# A minibinder against a Pseudomonadales anti-sigma factor antagonist

The target is an anti-sigma factor antagonist from Pseudomonadales, or possibly one domain of it.

Target sequence: MTSENTVSLRPATRFDFNSFRDFRNAYEAALENTAVRLLIVDMKDVQYIDSAALGILLLLRDRATSLNKQVELHNLQGTAKEVLEIANFQKIFTIR

The site is mostly helical. It includes the target's nonpolar F17, F20, L54, L58, L59, F89 and I92, its small S51, A52 and G55, and its charged R21, R24, D50 and D62.

The binder has 83 residues and starts as: SKRAVIVYLKFFIAFLFPDETGEEEYEKVIDELRGLSLSELKAAERLLEKDIKFGAKVSKQVYKELKDMRKTLRKVIKEKENQ

Here is the predicted structure of the unmutated complex.
């Protein structure tokens, strides 16, 4: 669901090596929309996350920043939240 | 350390997804690895060993690619050890 200036992407239960290209294609499509100022990665369904997913989130942030757009991570829970906290992602993303 | 994790993740995506990240990014990441301390490089190696164990459960191809990544990281570690 999107508002005028916001797009939300929701990775599936496994956000890992196998999701990398599909997730990249989705966020590149969202960032091509010049009206979009904020991209939300909704982590509500994510139960498993690995280094590929962490890396693609860093790539997304760098890409969005180059386009003067913001990225937020929403609804972190469980193991995914623990992994991101260990990686100190709370210091480089807005997490809600 | 936070720096070691971030550089490791950049290395991970540049190594395994070169078409999506580009050749210039790979060279930058190798330079960043060389700038890490030995203790930071060893932390990155421990992260990679964990990802190799996960990758073996994903597929033979991912496992092979992660082992190739380990060879590259070990070369950087050996270079640091010889300084």

All structures and binding changes here are computed rather than measured, and reflect how a model judges each variant's interface. Each design is made from and compared with the template, the best variant so far. Mutations always refer to the binder.

## The binder's first helix and the adjoining loop

What does E20G, in the loop after helix 1, do to the starting template?

Prediction: E20G is expected to reduce affinity. Glycine removes a negative charge and loosens the backbone, but neither variant can be placed reliably on the target, so contacts cannot explain the result.

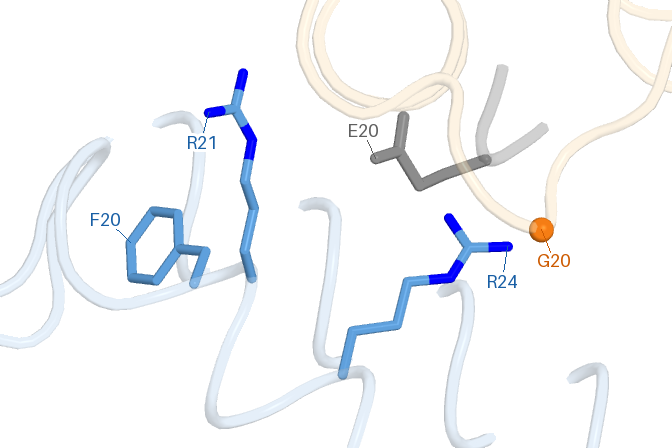
E20G is shown with target F20, R21 and R24, with the old side chain gray, the new one orange and target residues blue. In every panel, a dashed line is a polar contact in that particular model; the description keeps to bonds found in a majority of the models.

How does E20Y fare alongside F12L and I13Q in helix 1?

Prediction: This design is predicted to destabilize the complex. It removes a ring from the helix, makes the next position polar and replaces the loop's acid with an aromatic. Its placement is uncertain, and the effects cannot be separated.

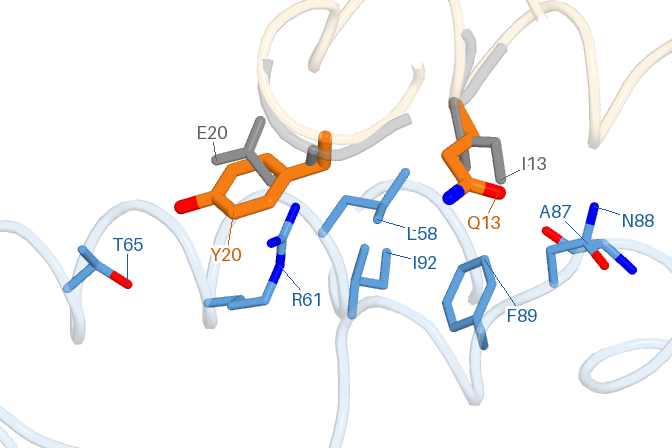
I13Q and E20Y appear near target L58, R61, F89 and I92, with the old binder laid onto the new pose.

What follows from L9Q in helix 1, E20D in the loop and F54I in helix 3?

Prediction: Reduced affinity is expected. E20D keeps its charge and F54I stays nonpolar, so L9Q is the sharpest change in polarity, but there is no dependable pose to show a cause.

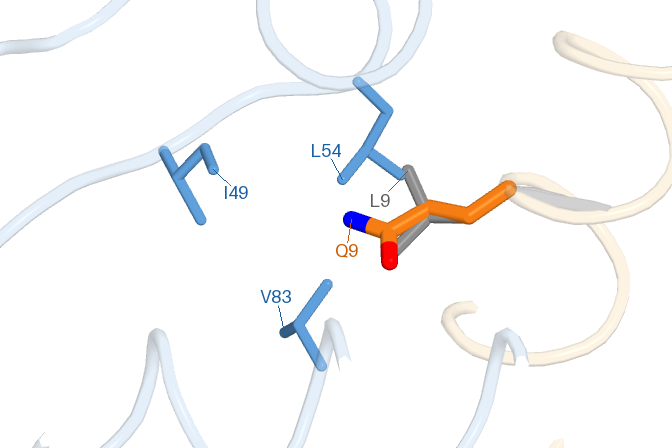
L9Q is drawn with target I49, L54 and V83, with the old binder overlaid on the new pose.

What if Y8S and L16V in helix 1 accompany V58L in helix 3?

Prediction: Together they are predicted to destabilize the complex. Both helix 1 side chains shrink while position 58 grows, and the binding geometry remains unresolved.

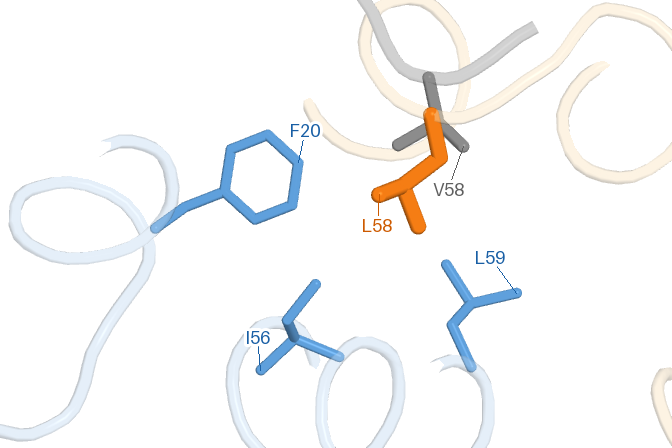
V58L appears with target F20, I56 and L59, with the old binder superimposed on the new pose.

How do I6D and L9H in helix 1 combine with V29I in helix 2?

Prediction: The combination is expected to reduce affinity. Helix 1 gives up nonpolar surface that it may need, though no trustworthy pose supports that inference.

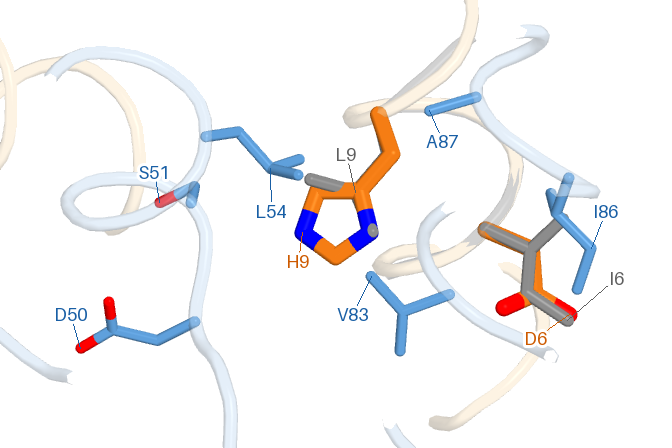
L9H and I6D are shown near target D50, S51, L54 and A87, with the old binder laid onto the new pose.

What does L9E do alone?

Prediction: L9E is predicted to destabilize the complex. Designs with glutamine, histidine or glutamate here all fall behind, suggesting that position 9 prefers a nonpolar side chain. Only this one isolates the position, and its contacts are uncertain.

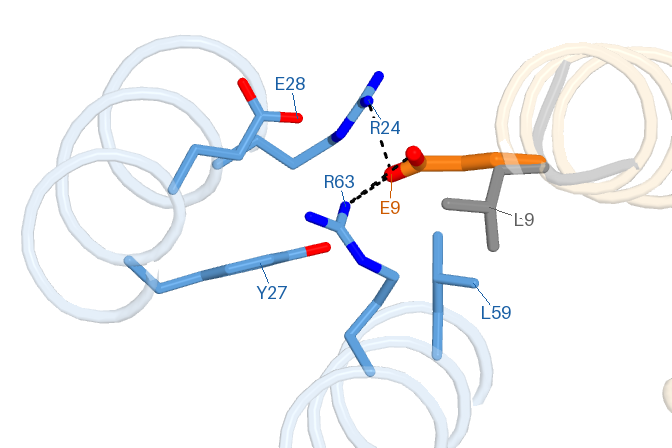
L9E is drawn with target R24, Y27, E28, L59 and R63, with the old binder overlaid on the new pose.

How does the template respond to F12D in helix 1?

Prediction: A reduction in affinity is expected. A short acid may be a poor substitute for a large hydrophobic ring, and aspartate also tends to weaken helices. No reliable pose distinguishes these explanations.

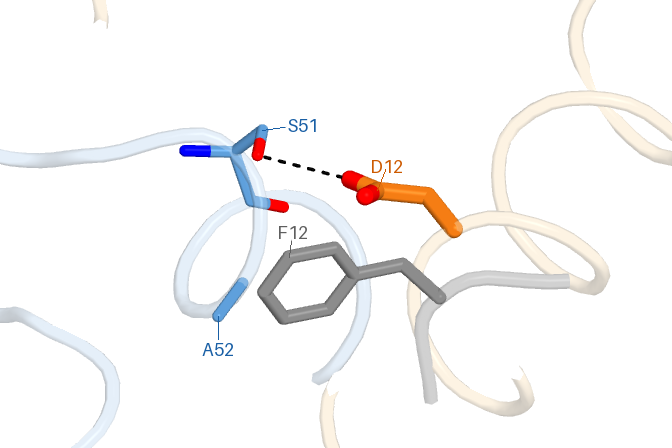
F12D appears beside target S51 and A52.

What about L16I, at the end of helix 1?

Prediction: Affinity is expected to stay about the same. The side chain changes only its branching, and I16 makes no consistent contact with the target. The starting sequence remains the template.

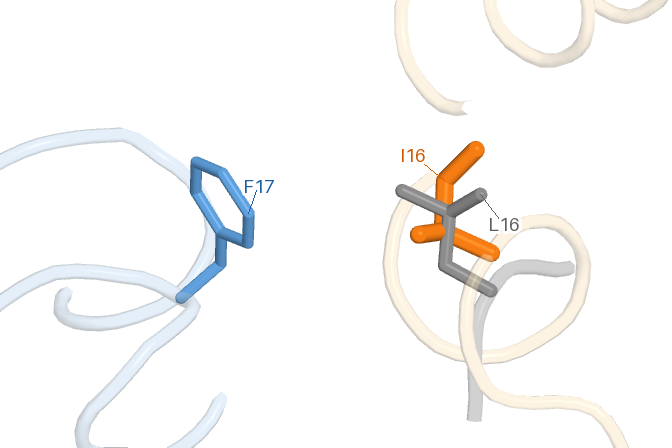
L16I is shown with target F17.

## The binder's N-terminus and the center of the site

What happens with K2M, at the beginning of helix 1?

Prediction: K2M is expected to enhance affinity greatly. The lysine version has no dependable placement, whereas M2 rests against target N88 and I92. A flexible, uncharged side chain probably suits this partly nonpolar patch better than a charged one. This design becomes the template.

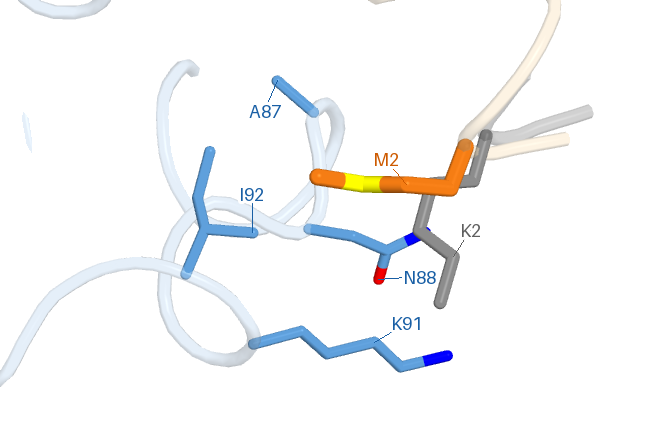
K2M is drawn with target A87, N88, K91 and I92.

What comes of adding F12M in helix 1, T21L in the loop and G55Y in helix 3?

Prediction: The trio is predicted to stabilize the complex substantially. M12 lies against target S51 and A52, as F12 does. T21 and binder G55 have no lasting target contacts, but L21 reaches target L59, while Y55 leans on target F17 and D50 and hydrogen-bonds to D50 and the A52 backbone.

Elsewhere, binder I6 gains contact with target I92, and binder K10 meets target L58 and forms a salt bridge with D62. Binder L16 and F17 leave target F17, and binder D19 loses its salt bridge to target R21. The added packing and hydrogen bonds plausibly outweigh these losses, though no single mutation can be credited. All three join K2M in the template.

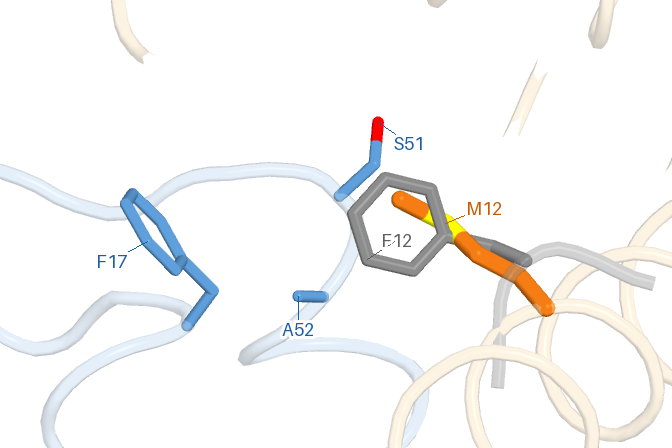
F12M appears with target F17, S51 and A52.

How does this template take M12A in helix 1, E20N in the loop and D51L in helix 3?

Prediction: A large reduction in affinity is expected. In the template, M12 touches target S51 and A52, E20 lies on target F20 and pairs with R21, and D51 hydrogen-bonds to target S51. The new design has no reliable pose. Lost bulk, charge or hydrogen bonding could each contribute.

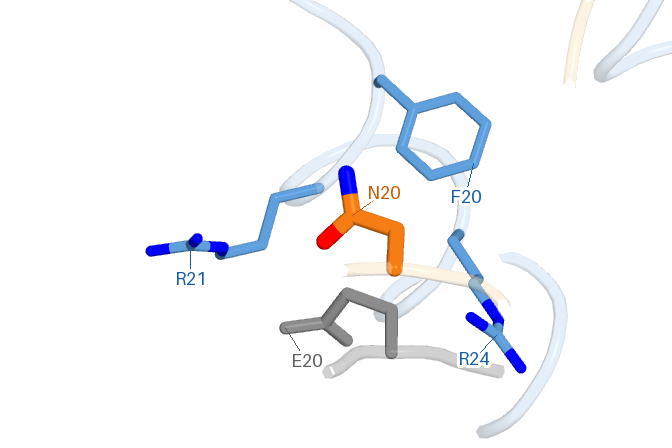
E20N is shown near target F20, R21 and R24.

What is the effect of I13W in helix 1?

Prediction: I13W is predicted to destabilize the complex severely. I13 nestles among target F20, A52, G55 and L59, while the tryptophan variant cannot be placed with confidence. The indole is probably too large for this hollow.

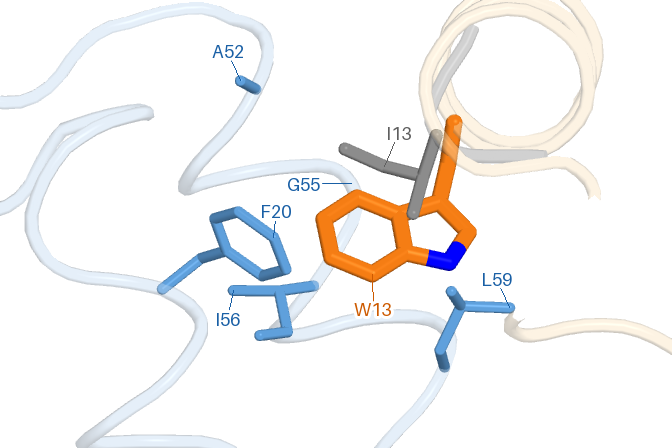
I13W is drawn with target F20, A52, G55, I56 and L59.

## The surface around target F20

What does F17L do in the binder's loop?

Prediction: It is expected to reduce affinity sharply. Leucine still touches target F20, as the phenylalanine does, but other contacts shift. Binder K10 leaves target L58, and binder Y55 and S59 leave target F17. Binder L16 gains target F17, and binder E20 gains a salt bridge to target R24. The ring may help hold the wider interface in position.

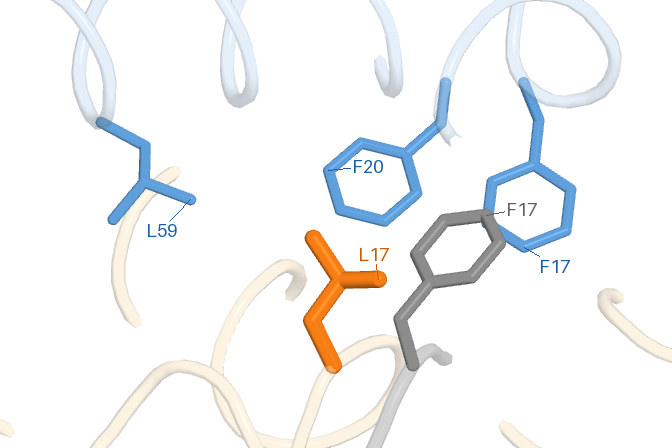
Binder mutation F17L appears with target F17, F20 and L59.

How do I13M, E20G and Y55E act together across helix 1, the loop and helix 3?

Prediction: Strong destabilization of the complex is predicted. M13 keeps the partners of I13 and adds target I56. G20 loses target F20 and R21, only grazing R24, and E55 trades the tyrosine's packing and hydrogen bonds for a negative charge near target D50.

Binder L16, F17 and Q61 gain contact with target F17 as binder S59 loses it, and binder K10 leaves target L58. Repulsion and lost polar contacts are likely causes, but neither is isolated.

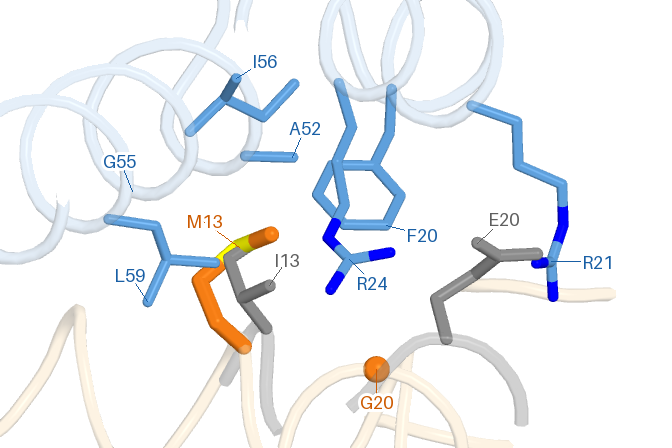
I13M and E20G are shown with target F20, R21, R24, I56 and L59.

## The edges of the site

Back at the start of helix 1, what does M2L do?

Prediction: The complex's predicted stability is essentially unchanged. M2 contacts target A87, N88, F89 and I92, whereas L2 contacts N88 and K91. This edge seems to accept either nonpolar side chain. The template keeps methionine.

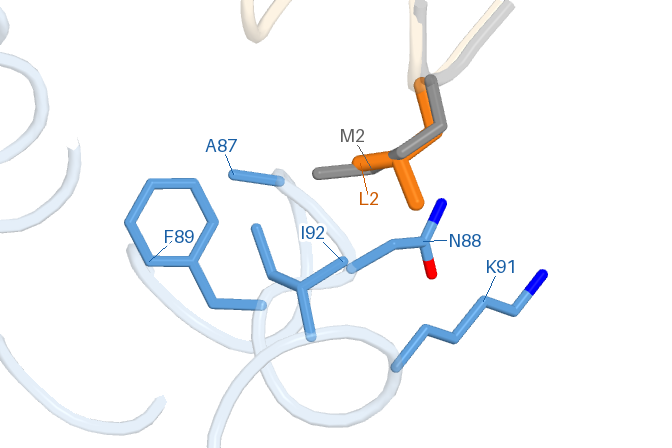
M2L is drawn with target A87, N88, F89, K91 and I92.

How does F17Y in the binder's loop compare with the template?

Prediction: F17Y is expected to reduce affinity. The ring stays against target F20, and the tyrosine adds a hydrogen bond to the backbone of target F17, so the contacts do not explain the loss. Taking the hydroxyl out of water may cost more than that bond returns. The milder loss than with leucine fits a preference for a ring.

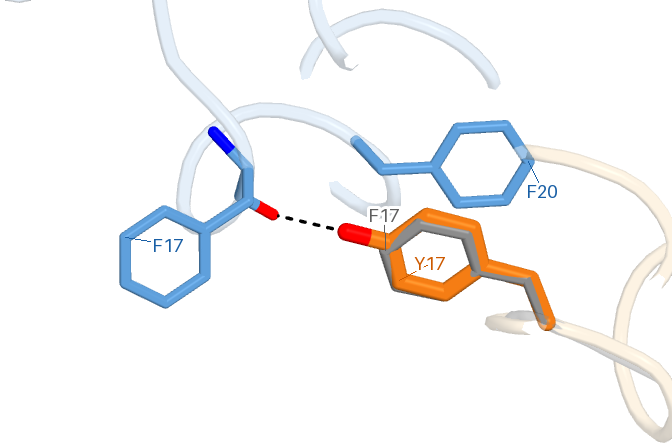
Binder mutation F17Y appears beside target F17 and F20.

What results from E20R in the same loop?

Prediction: This charge reversal is predicted to destabilize the complex greatly. E20 lies on target F20 and pairs with R21, which would probably repel an arginine. The binder adopts a different pose, where R20 touches target I92 and hydrogen-bonds to the K91 backbone but sits near another positive charge, target R61.

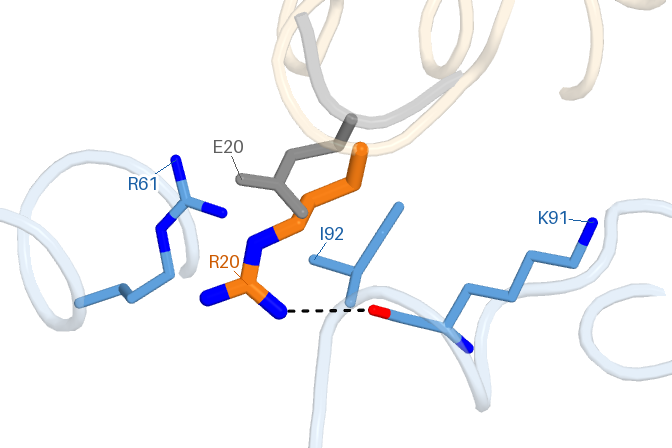
E20R is shown with target R61, K91 and I92, with the old binder laid onto the new pose.

What does V58I in helix 3 do?

Prediction: No appreciable change in affinity is expected. V58 only brushes target F17 and the larger I58 settles against it, but the closer contact apparently adds little. The template keeps valine.

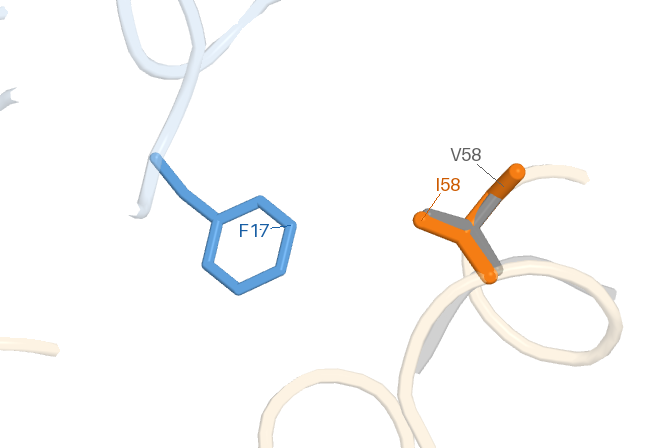
V58I is drawn beside target F17.

## The whole interface

The best design carries K2M, F12M, T21L and G55Y. Its interface is modelled with confidence, and its expected affinity is far above that of the start.

Final sequence: SMRAVIVYLKFMIAFLFPDELGEEEYEKVIDELRGLSLSELKAAERLLEKDIKFYAKVSKQVYKELKDMRKTLRKVIKEKENQ

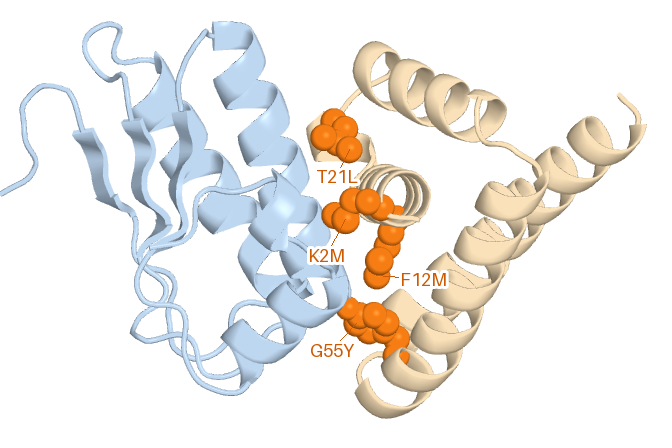
The final complex shows the target in pale blue and the binder in pale orange, with side chains that differ from the start as orange spheres.

The predictions favor a nonpolar face on binder helix 1. That means methionine or leucine at position 2 near target N88, I6 and L9 against target L58, M12 over target S51 and A52, and isoleucine at 13 between target F20 and L59. In the loop, they favor phenylalanine at 17 against target F20 and glutamate at 20 beside target R21.

Binder L21 on target L59 and binder Y55 at target F17 and D50 are favored as a set with M12. The modelled interface also pairs binder K10 with target D62, binder E25 with target R24 and binder D51 with target S51, though none of these is tested alone.

The predictions argue against lysine at binder position 2, acids at 9 or 12, tryptophan at 13, leucine or tyrosine at 17, and glycine or arginine at 20. Less certainly, they also disfavor an acid at 55, close to target D50.